Student: The target is a DUF5678 domain-containing protein from a Candidatus Lokiarchaeota archaeon.

Target sequence: MDILNELGVDENRLTEIVKIHDESIRWMYENKKEIQELYAGKFIAIYNNEVIANHVNKTILFNKLKEKYSPQEVEEIFIDFINPKGYILIL

Starting binder: MKEFNFNFYGDEEFLKEFELSVKEALKKGASREVLKKIYKEFFDEAPGNARIQKQAYDIFVELIKKQ

Predicted starting complex, target first:
């Protein structure tokens, strides 16, 4: 059964993207206070250790990213929701 | 408002729901088109989060290979 081939998933590329997203997560936590102050209650997109976009709606954010960036670049963008102020932040 | 980084469910619970969906479909003899749809819909719910996507892929691969 060749269903796995039909998915078109490049496992090595996916593993590479995980590493890229992990670096974005690390950068996000190192800058947590500033990011919380600026983006509380919004989804943000992080690419190359920079917040490149934000929006209250994840679908709108993602669609806007697809308009600006190549498919390869979009895969490398990390998206996360920033909790509103007053929430307990465990991360 | 959710504090999870991964949408509505927590990472483990979201992945478990995905795993059960695939297992149920396989048990019922679902077509390859149904199985691909389940995978694709999961991928669409986790944009910008490759860690969850990789874990879901690994789960899917293991379940398909056991047939």
């Amino acid at each position: 059964m060749d269903i796995l081939n039909e998915l078109g998933v490049d496992e090595n590329r996916l593993t590479e993207i995980v590493k890229i997203h992990d670096e974005s997560i690390r950068w996000m936590y190192e800058n947590k206070k500033e990011i919380q102050e600026l983006y509380a209650g919004k989804f943000i997109a992080i690419y190359n250790n920079e917040v490149i976009a934000n929006h209250v709606n994840k679908t709108i954010l993602f669609n806007k990213l697809k308009e600006k960036y190549s498919p390869q670049e979009v895969e490398e963008i990390f998206i996360d929701f920033i909790n509103p102020k007053g929430y307990i932040l465990i991360l | 408002m959710k504090e999870f980084n991964f949408n509505f469910y927590g990472d483990e619970e979201f992945l478990k729901e995905f795993e059960l969906s695939v297992k149920e479909a396989l048990k019922k003899g679902a077509s390859r088109e149904v199985l691909k749809k389940i995978y694709k819909e999961f991928f669409d719910e986790a944009p910008g989060n490759a860690r969850i996507q990789k874990q879901a892929y690994d789960i899917f691969v293991e379940l398909i290979k056991k047939q």

Tutor: The complex structures and binding outcomes here are all computed predictions, not measurements.

Student: The binder's Met1 sits in a loop without steady target contact. How does M1I stack up against the starting design, our parent?

Tutor: Roughly level in predicted binding, so the parent stays. Ile1 also finds no lasting contact, which probably explains the result.

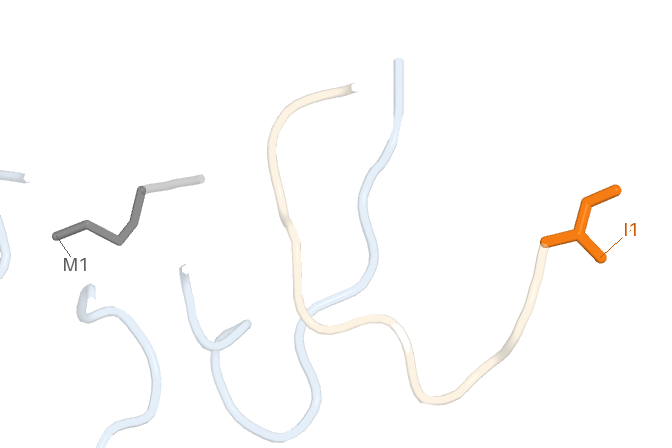
M1I is shown with the old side chain in gray overlaid on the new in orange; target residues, otherwise blue, are too distant to appear. Only one of the repeated predictions is pictured each time, with dashes for its possible hydrogen bonds; the description keeps to bonds found in a majority of the models.

Student: Does M1V, replacing the same unengaged methionine, raise, lower or preserve binding?

Tutor: It is predicted to preserve it, and the parent stays. The smaller valine has no steady partner either.

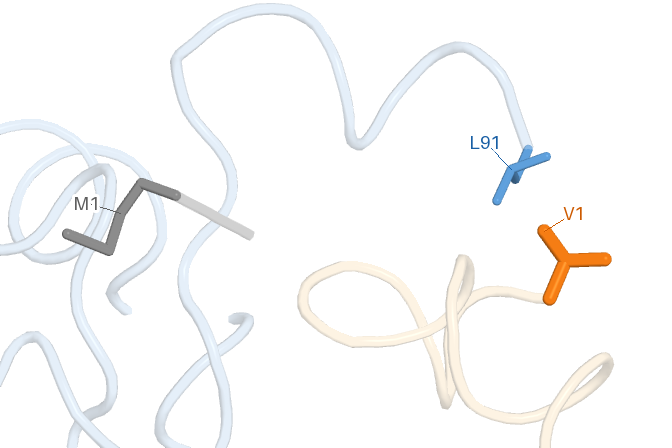
M1V is overlaid on the old binder, with target Leu91.

Student: Binder Ala50, in helix 3, rests against target Ile17, Val18 and His21, and its backbone hydrogen-bonds to His21. How would you characterise A50I?

Tutor: Greatly impaired binding is predicted, so alanine stays. The design has no reliable pose from which to read contacts, but a branched side chain plausibly overfills a space suited to a methyl group.

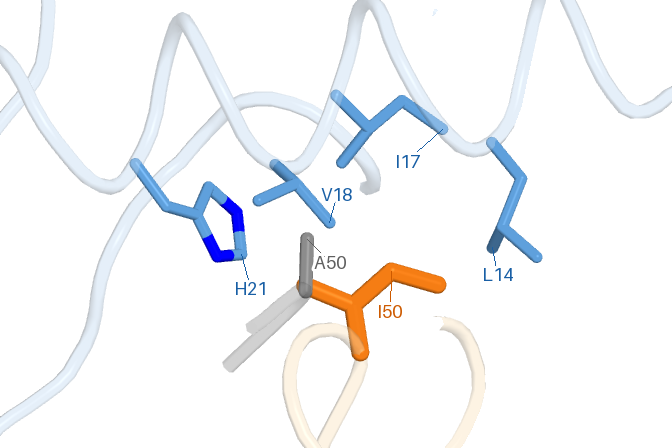
A50I is shown with target Leu14, Ile17, Val18 and His21.

Student: Suppose M1Y puts a ring in place of the binder's contact-free Met1. What happens?

Tutor: Probably little change in predicted binding, and the parent stays. Tyr1 grazes target Ile88, apparently too lightly to matter.

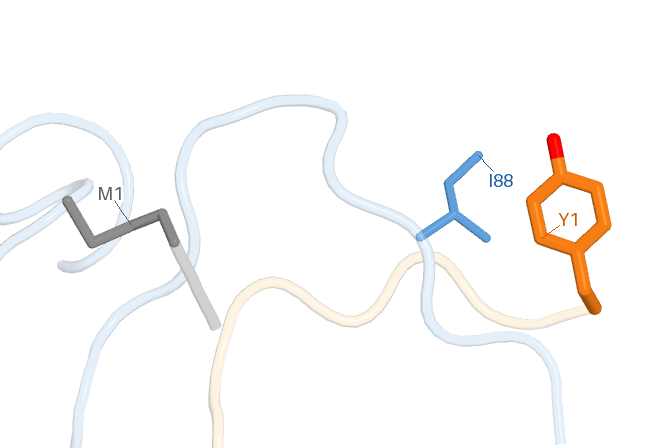
M1Y is overlaid on the old binder, with target Ile88.

Student: Binder Leu35, in helix 2, touches target Ile3, while Ala50 meets target Ile17, Val18 and His21. Does L35Q/A50L improve on the parent?

Tutor: No, predicted binding declines sharply, and both mutations are dropped. The binder cannot be placed reliably. Crowding at position 50 would fit the A50I result, though making position 35 polar may also cost something.

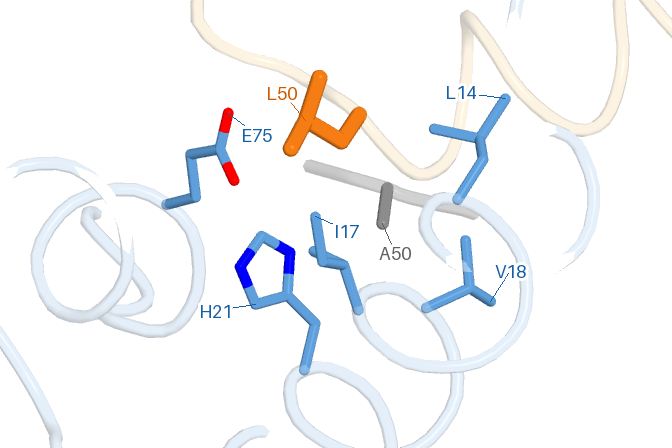
A50L is shown with target Leu14, Ile17, Val18, His21 and Glu75.

Student: Binder Lys36, in helix 2, touches target Ile3, Glu6 and Leu7 and forms a salt bridge with Glu6; Met1 has no partner. How does M1L/K36Y compare?

Tutor: About level in the prediction, so neither is kept. Leu1 stays free, and Tyr36 lies against Glu6 and Leu7 without the salt bridge. Binder Phe60 gains target Ile3, and binder Glu33 is no longer near the like-charged Glu6, so gains and losses may cancel.

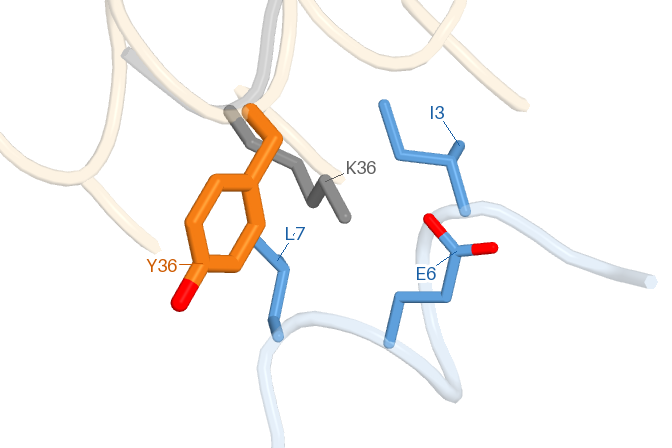
K36Y is shown with target Ile3, Glu6 and Leu7.

Student: Binder Tyr39, in helix 2, lies against target Leu7 and Val9. Does Y39F raise, lower or preserve binding?

Tutor: It raises predicted binding, and this design becomes the parent. Phe39 keeps both partners. Binder Phe43 gains target Val9 and Leu14, while target Leu7 trades contact with binder Lys36 for Tyr57. Removing the hydroxyl probably suits this nonpolar patch, since burying a polar group without a partner is costly.

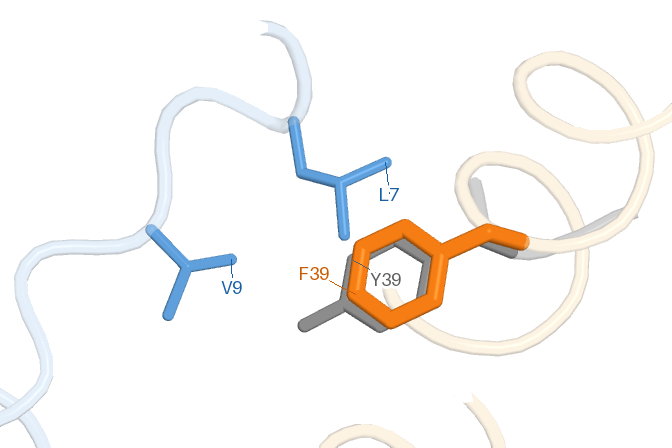
Y39F is shown with target Leu7 and Val9.

Student: Binder Glu3 is in a loop with no steady contact, and Phe43, in helix 2, now meets target Val9 and Leu14. What is the outcome of E3N/F43W?

Tutor: Improved binding is predicted, and both mutations carry forward. Asn3 stays unengaged, Trp43 keeps the same partners, and the pose shifts. The larger ring may cover them more fully, but its effect cannot be separated from removing the charge at position 3.

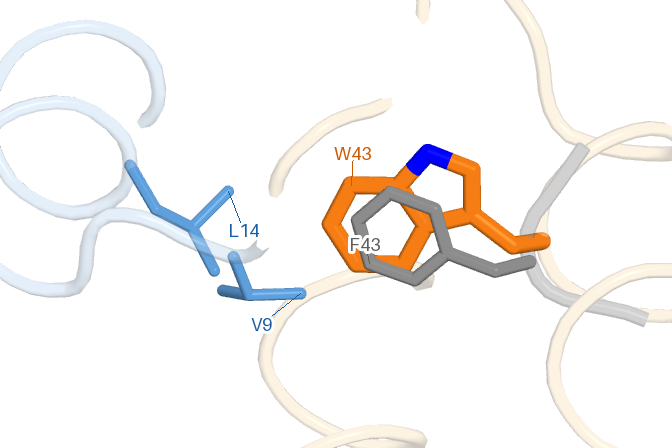
F43W is shown with target Val9 and Leu14.

Student: The backbone of binder Glu45, in helix 2, hydrogen-bonds to target Lys58, and Lys65, in helix 3, touches target Leu4. What would E45D/K65L do?

Tutor: Little change is expected, and the parent stays. Both contacts persist. A backbone bond needs no particular side chain, and lysine's hydrocarbon stem may already offer Leu4 what leucine does.

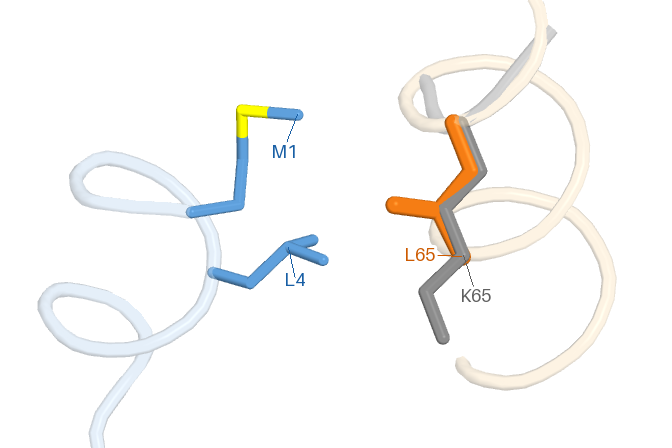
K65L is shown with target Met1 and Leu4.

Student: Binder Glu17, in helix 1, has no lasting target contact. Does E17D improve binding?

Tutor: No, predicted binding is on a par, so it is not kept. Asp17 remains off the interface, and a new contact between binder Phe6 and target Ile82 brings no evident benefit.

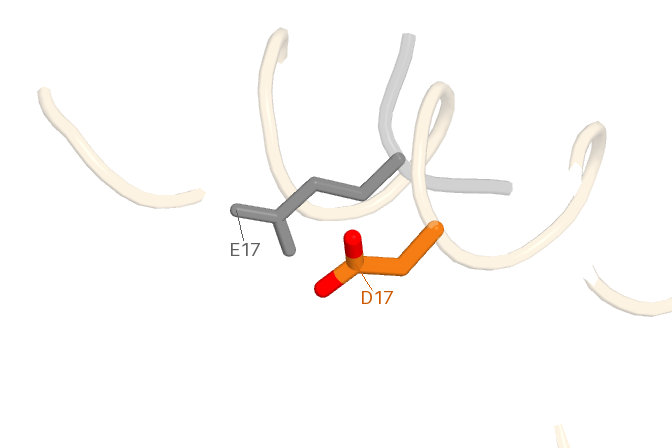
E17D is shown with no target residue near enough to draw.

Student: Binder Trp43 covers target Val9 and Leu14, and loop residue Gly48 makes a backbone-to-backbone hydrogen bond with target Ile79. How does W43Y/G48S stack up?

Tutor: Behind the parent in the prediction, so both are dropped. Tyr43 keeps its partners, while Ser48 touches Ile79 without the hydrogen bond. Binder Pro47 loses target Lys58, although binder Phe8 gains target Tyr29. Glycine's flexibility may enable the backbone pairing, but the smaller ring at 43 could share the blame.

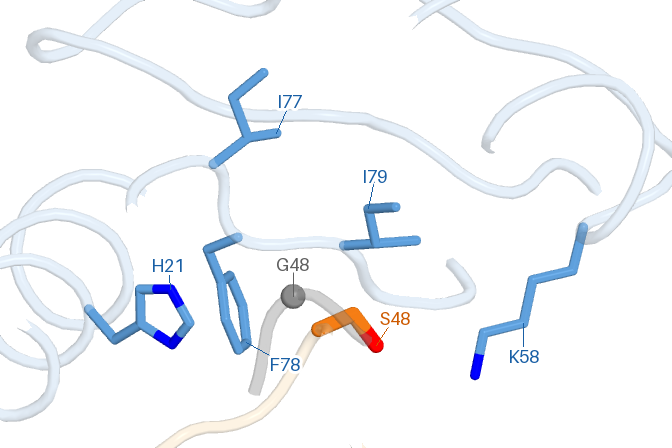
G48S is shown with target His21, Lys58, Ile77, Phe78 and Ile79.

Student: Binder Tyr9 is a loop residue without a steady target partner. Does Y9A raise, lower or preserve binding?

Tutor: It preserves modelled binding, and the parent stays. Ala9 is equally unengaged, suggesting that the ring adds little to the interface.

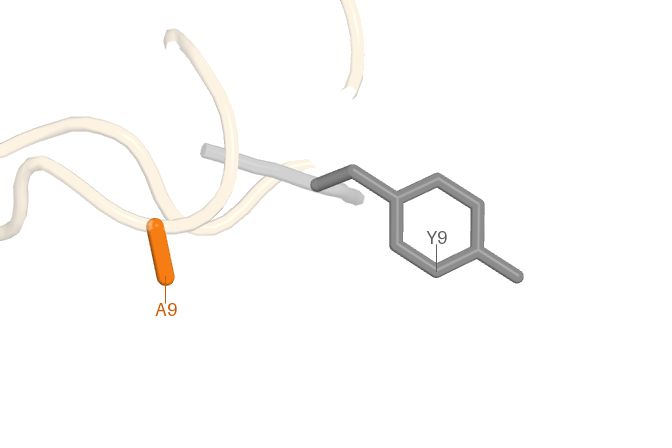
Y9A is overlaid on the old binder, with no target residue in range.

Student: In helix 3, binder Arg51 touches target Ile25 and Lys65 touches target Leu4. How would you characterise R51F/K65M?

Tutor: Impaired binding is predicted, so neither is kept. Phe51 meets target Val18, His21, Asp22 and Ile25, while Met65 only brushes Leu4. A bulky nonpolar ring may sit poorly beside the acidic Asp22, or the weaker Leu4 contact may matter. Touching more residues does not guarantee a gain.

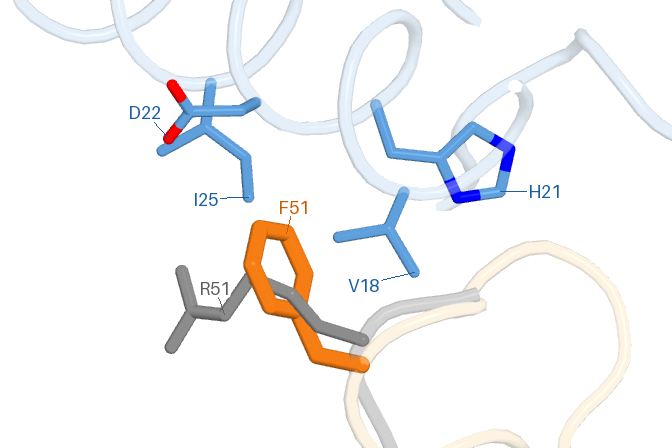
R51F is shown with target Val18, His21, Asp22 and Ile25.

Student: Binder loop residue Asn49 grazes target His21, and Phe60, in helix 3, sits against target Ile3, Leu4 and Leu7. Suppose N49E/F60D is introduced?

Tutor: Binding is expected to weaken greatly, and the parent stays. No dependable pose emerges. Putting a charged aspartate against that hydrophobic patch is a likely cause, though Glu49 may contribute.

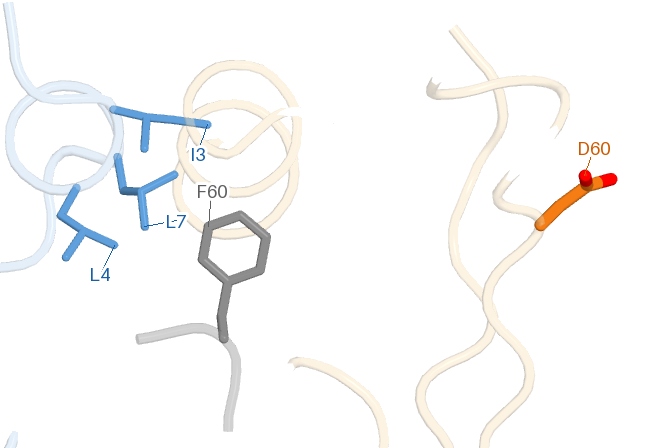
F60D is laid onto the earlier pose, with target Ile3, Leu4 and Leu7.

Student: Binder Lys16, in helix 1, has no steady contact, and Arg51 touches target Ile25. Does K16R/R51P improve binding?

Tutor: No, it is predicted to be on a par, and neither is kept. Arg16 stays free, Pro51 meets target His21, and binder Lys65 gains target Met1. Proline is often tolerated near a helix's start, which may apply here, and arginine seems dispensable at 51.

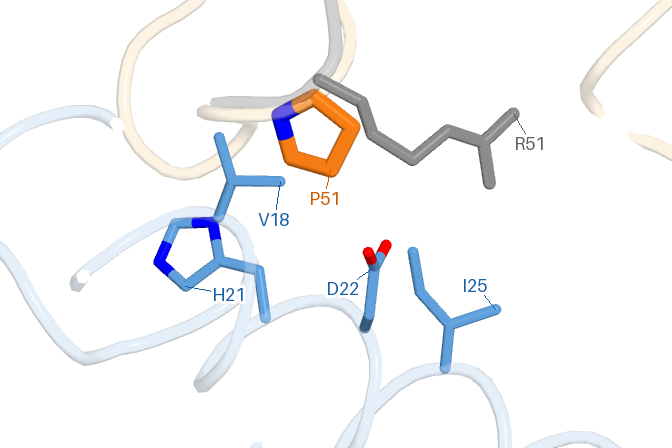
R51P is shown with target Val18, His21, Asp22 and Ile25.

Student: Binder Lys36 touches target Ile3 and pairs with Glu6. Binder Tyr57, in helix 3, contacts target Leu7, Val9 and Glu11, hydrogen-bonding to the last. Where does K36Y/Y57I stand?

Tutor: Far behind the parent in predicted binding, so both are dropped. Tyr36 touches Glu6 and Leu7 and hydrogen-bonds to Glu6, but Ile57 retains only Val9. The pose shifts, and binder Arg32 and Leu35 lose Ile3. Binder Pro47 gains a backbone bond to target Lys58 and binder Glu33 leaves Glu6, without rescuing the design. Since an earlier parent tolerated K36Y, losing Tyr57's ring and hydroxyl is the likelier cause, though Y57I is not tested alone.

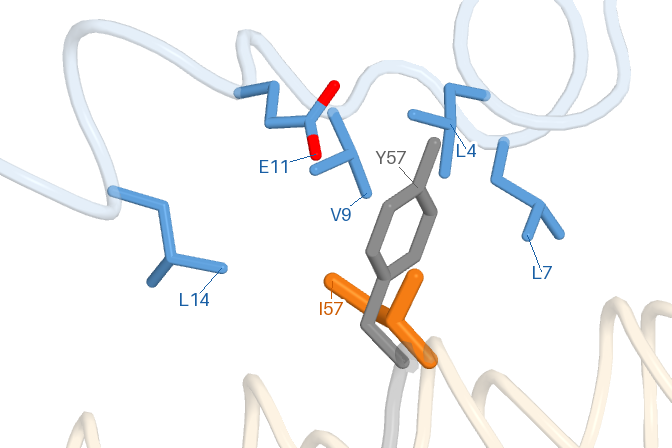
Y57I is shown with target Leu4, Leu7, Val9, Glu11 and Leu14.

Student: Binder Glu13, in helix 1, lacks a target partner, and Asn49 just brushes target His21. Does E13L/N49Q raise, lower or preserve binding?

Tutor: It raises predicted binding, giving a new parent. Leu13 stays unengaged, while Gln49 hydrogen-bonds to the backbone of target Ile79. The pose shifts, and binder Gly48 gains a backbone bond to His21. Glutamine's extra reach may secure the loop, although the gain belongs to the pair of mutations.

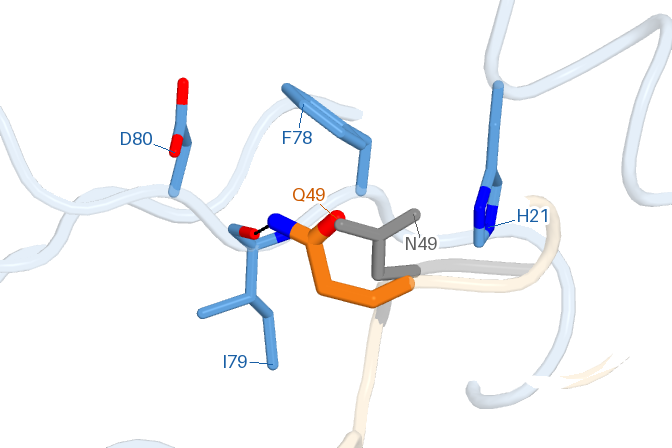
N49Q is shown with target His21, Phe78, Ile79 and Asp80.

Student: In the binder's loops, Ala30 has no steady contact and Pro47 leans on target Lys58 and Phe62. What is the outcome of A30E/P47A?

Tutor: Essentially unchanged binding is predicted, so the parent stays. Glu30 finds no partner. Ala47 keeps Phe62 and hydrogen-bonds to Lys58 through its backbone, perhaps compensating for the lost ring.

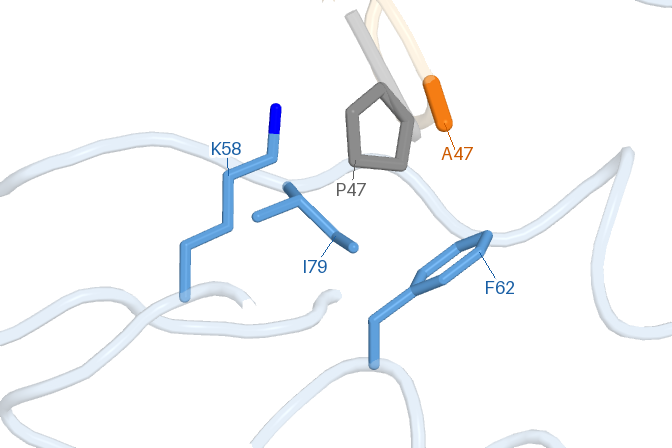
P47A is shown with target Lys58, Phe62 and Ile79.

Student: Binder Asn7 sits in a loop without lasting target contact. What would happen with N7S?

Tutor: Probably very little, by the prediction, and it is not kept. Ser7 skims target Asp80, Phe81 and Asn83, apparently too faintly to help.

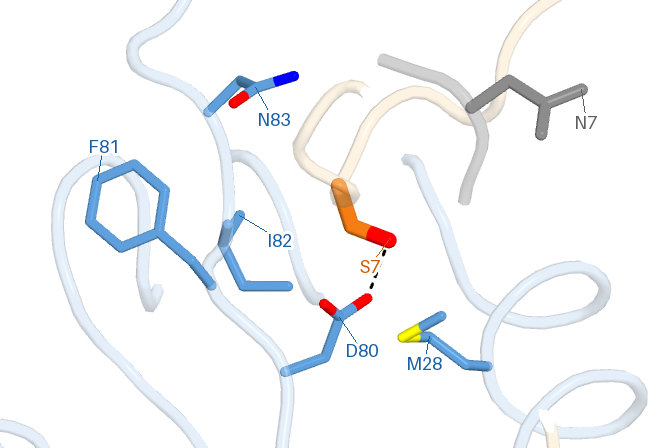
N7S is overlaid on the old binder, with target Met28, Asp80, Phe81, Ile82 and Asn83.

Student: Which design is best overall?

Tutor: The one carrying E3N/E13L/Y39F/F43W/N49Q, which is predicted to bind far better than the start, with a confidently modelled interface.

Its sequence: MKNFNFNFYGDELFLKEFELSVKEALKKGASREVLKKIFKEFWDEAPGQARIQKQAYDIFVELIKKQ

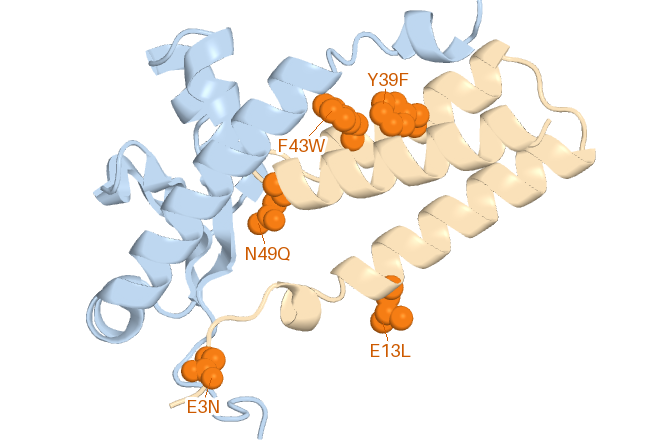
The final complex shows the target in pale blue and the binder in pale orange, with side chains that differ from the start as orange spheres.

Student: What does this target want from a binder?

Tutor: The predictions favor hydrophobic cover for target Ile3, Leu4, Leu7, Val9 and Leu14. The binder supplies rings at Phe39, Trp43, Tyr57 and Phe60, supported by the aliphatic Leu35, Val61 and Ile64. Of the gains, only phenylalanine over tyrosine at 39 is isolated. At the polar edge, binder Arg32 and Lys36 form salt bridges with target Glu6, and Tyr57 hydrogen-bonds to target Glu11.

They also favor a close fit around target His21 and Ile79: binder glycine at 48 for backbone pairing, glutamine at 49 to reach the target backbone, and a small alanine at 50. Binder Phe4 adds contact with target Met28, Tyr29, Lys32 and Ile82, though it is never varied.

The clearest thing to avoid is bulk at binder position 50. Paired mutations also caution against an acid at 60, losing tyrosine at 57, replacing glycine at 48, and phenylalanine at 51. Single changes at the unengaged positions 1, 7, 9 and 17 leave predicted binding about where it is.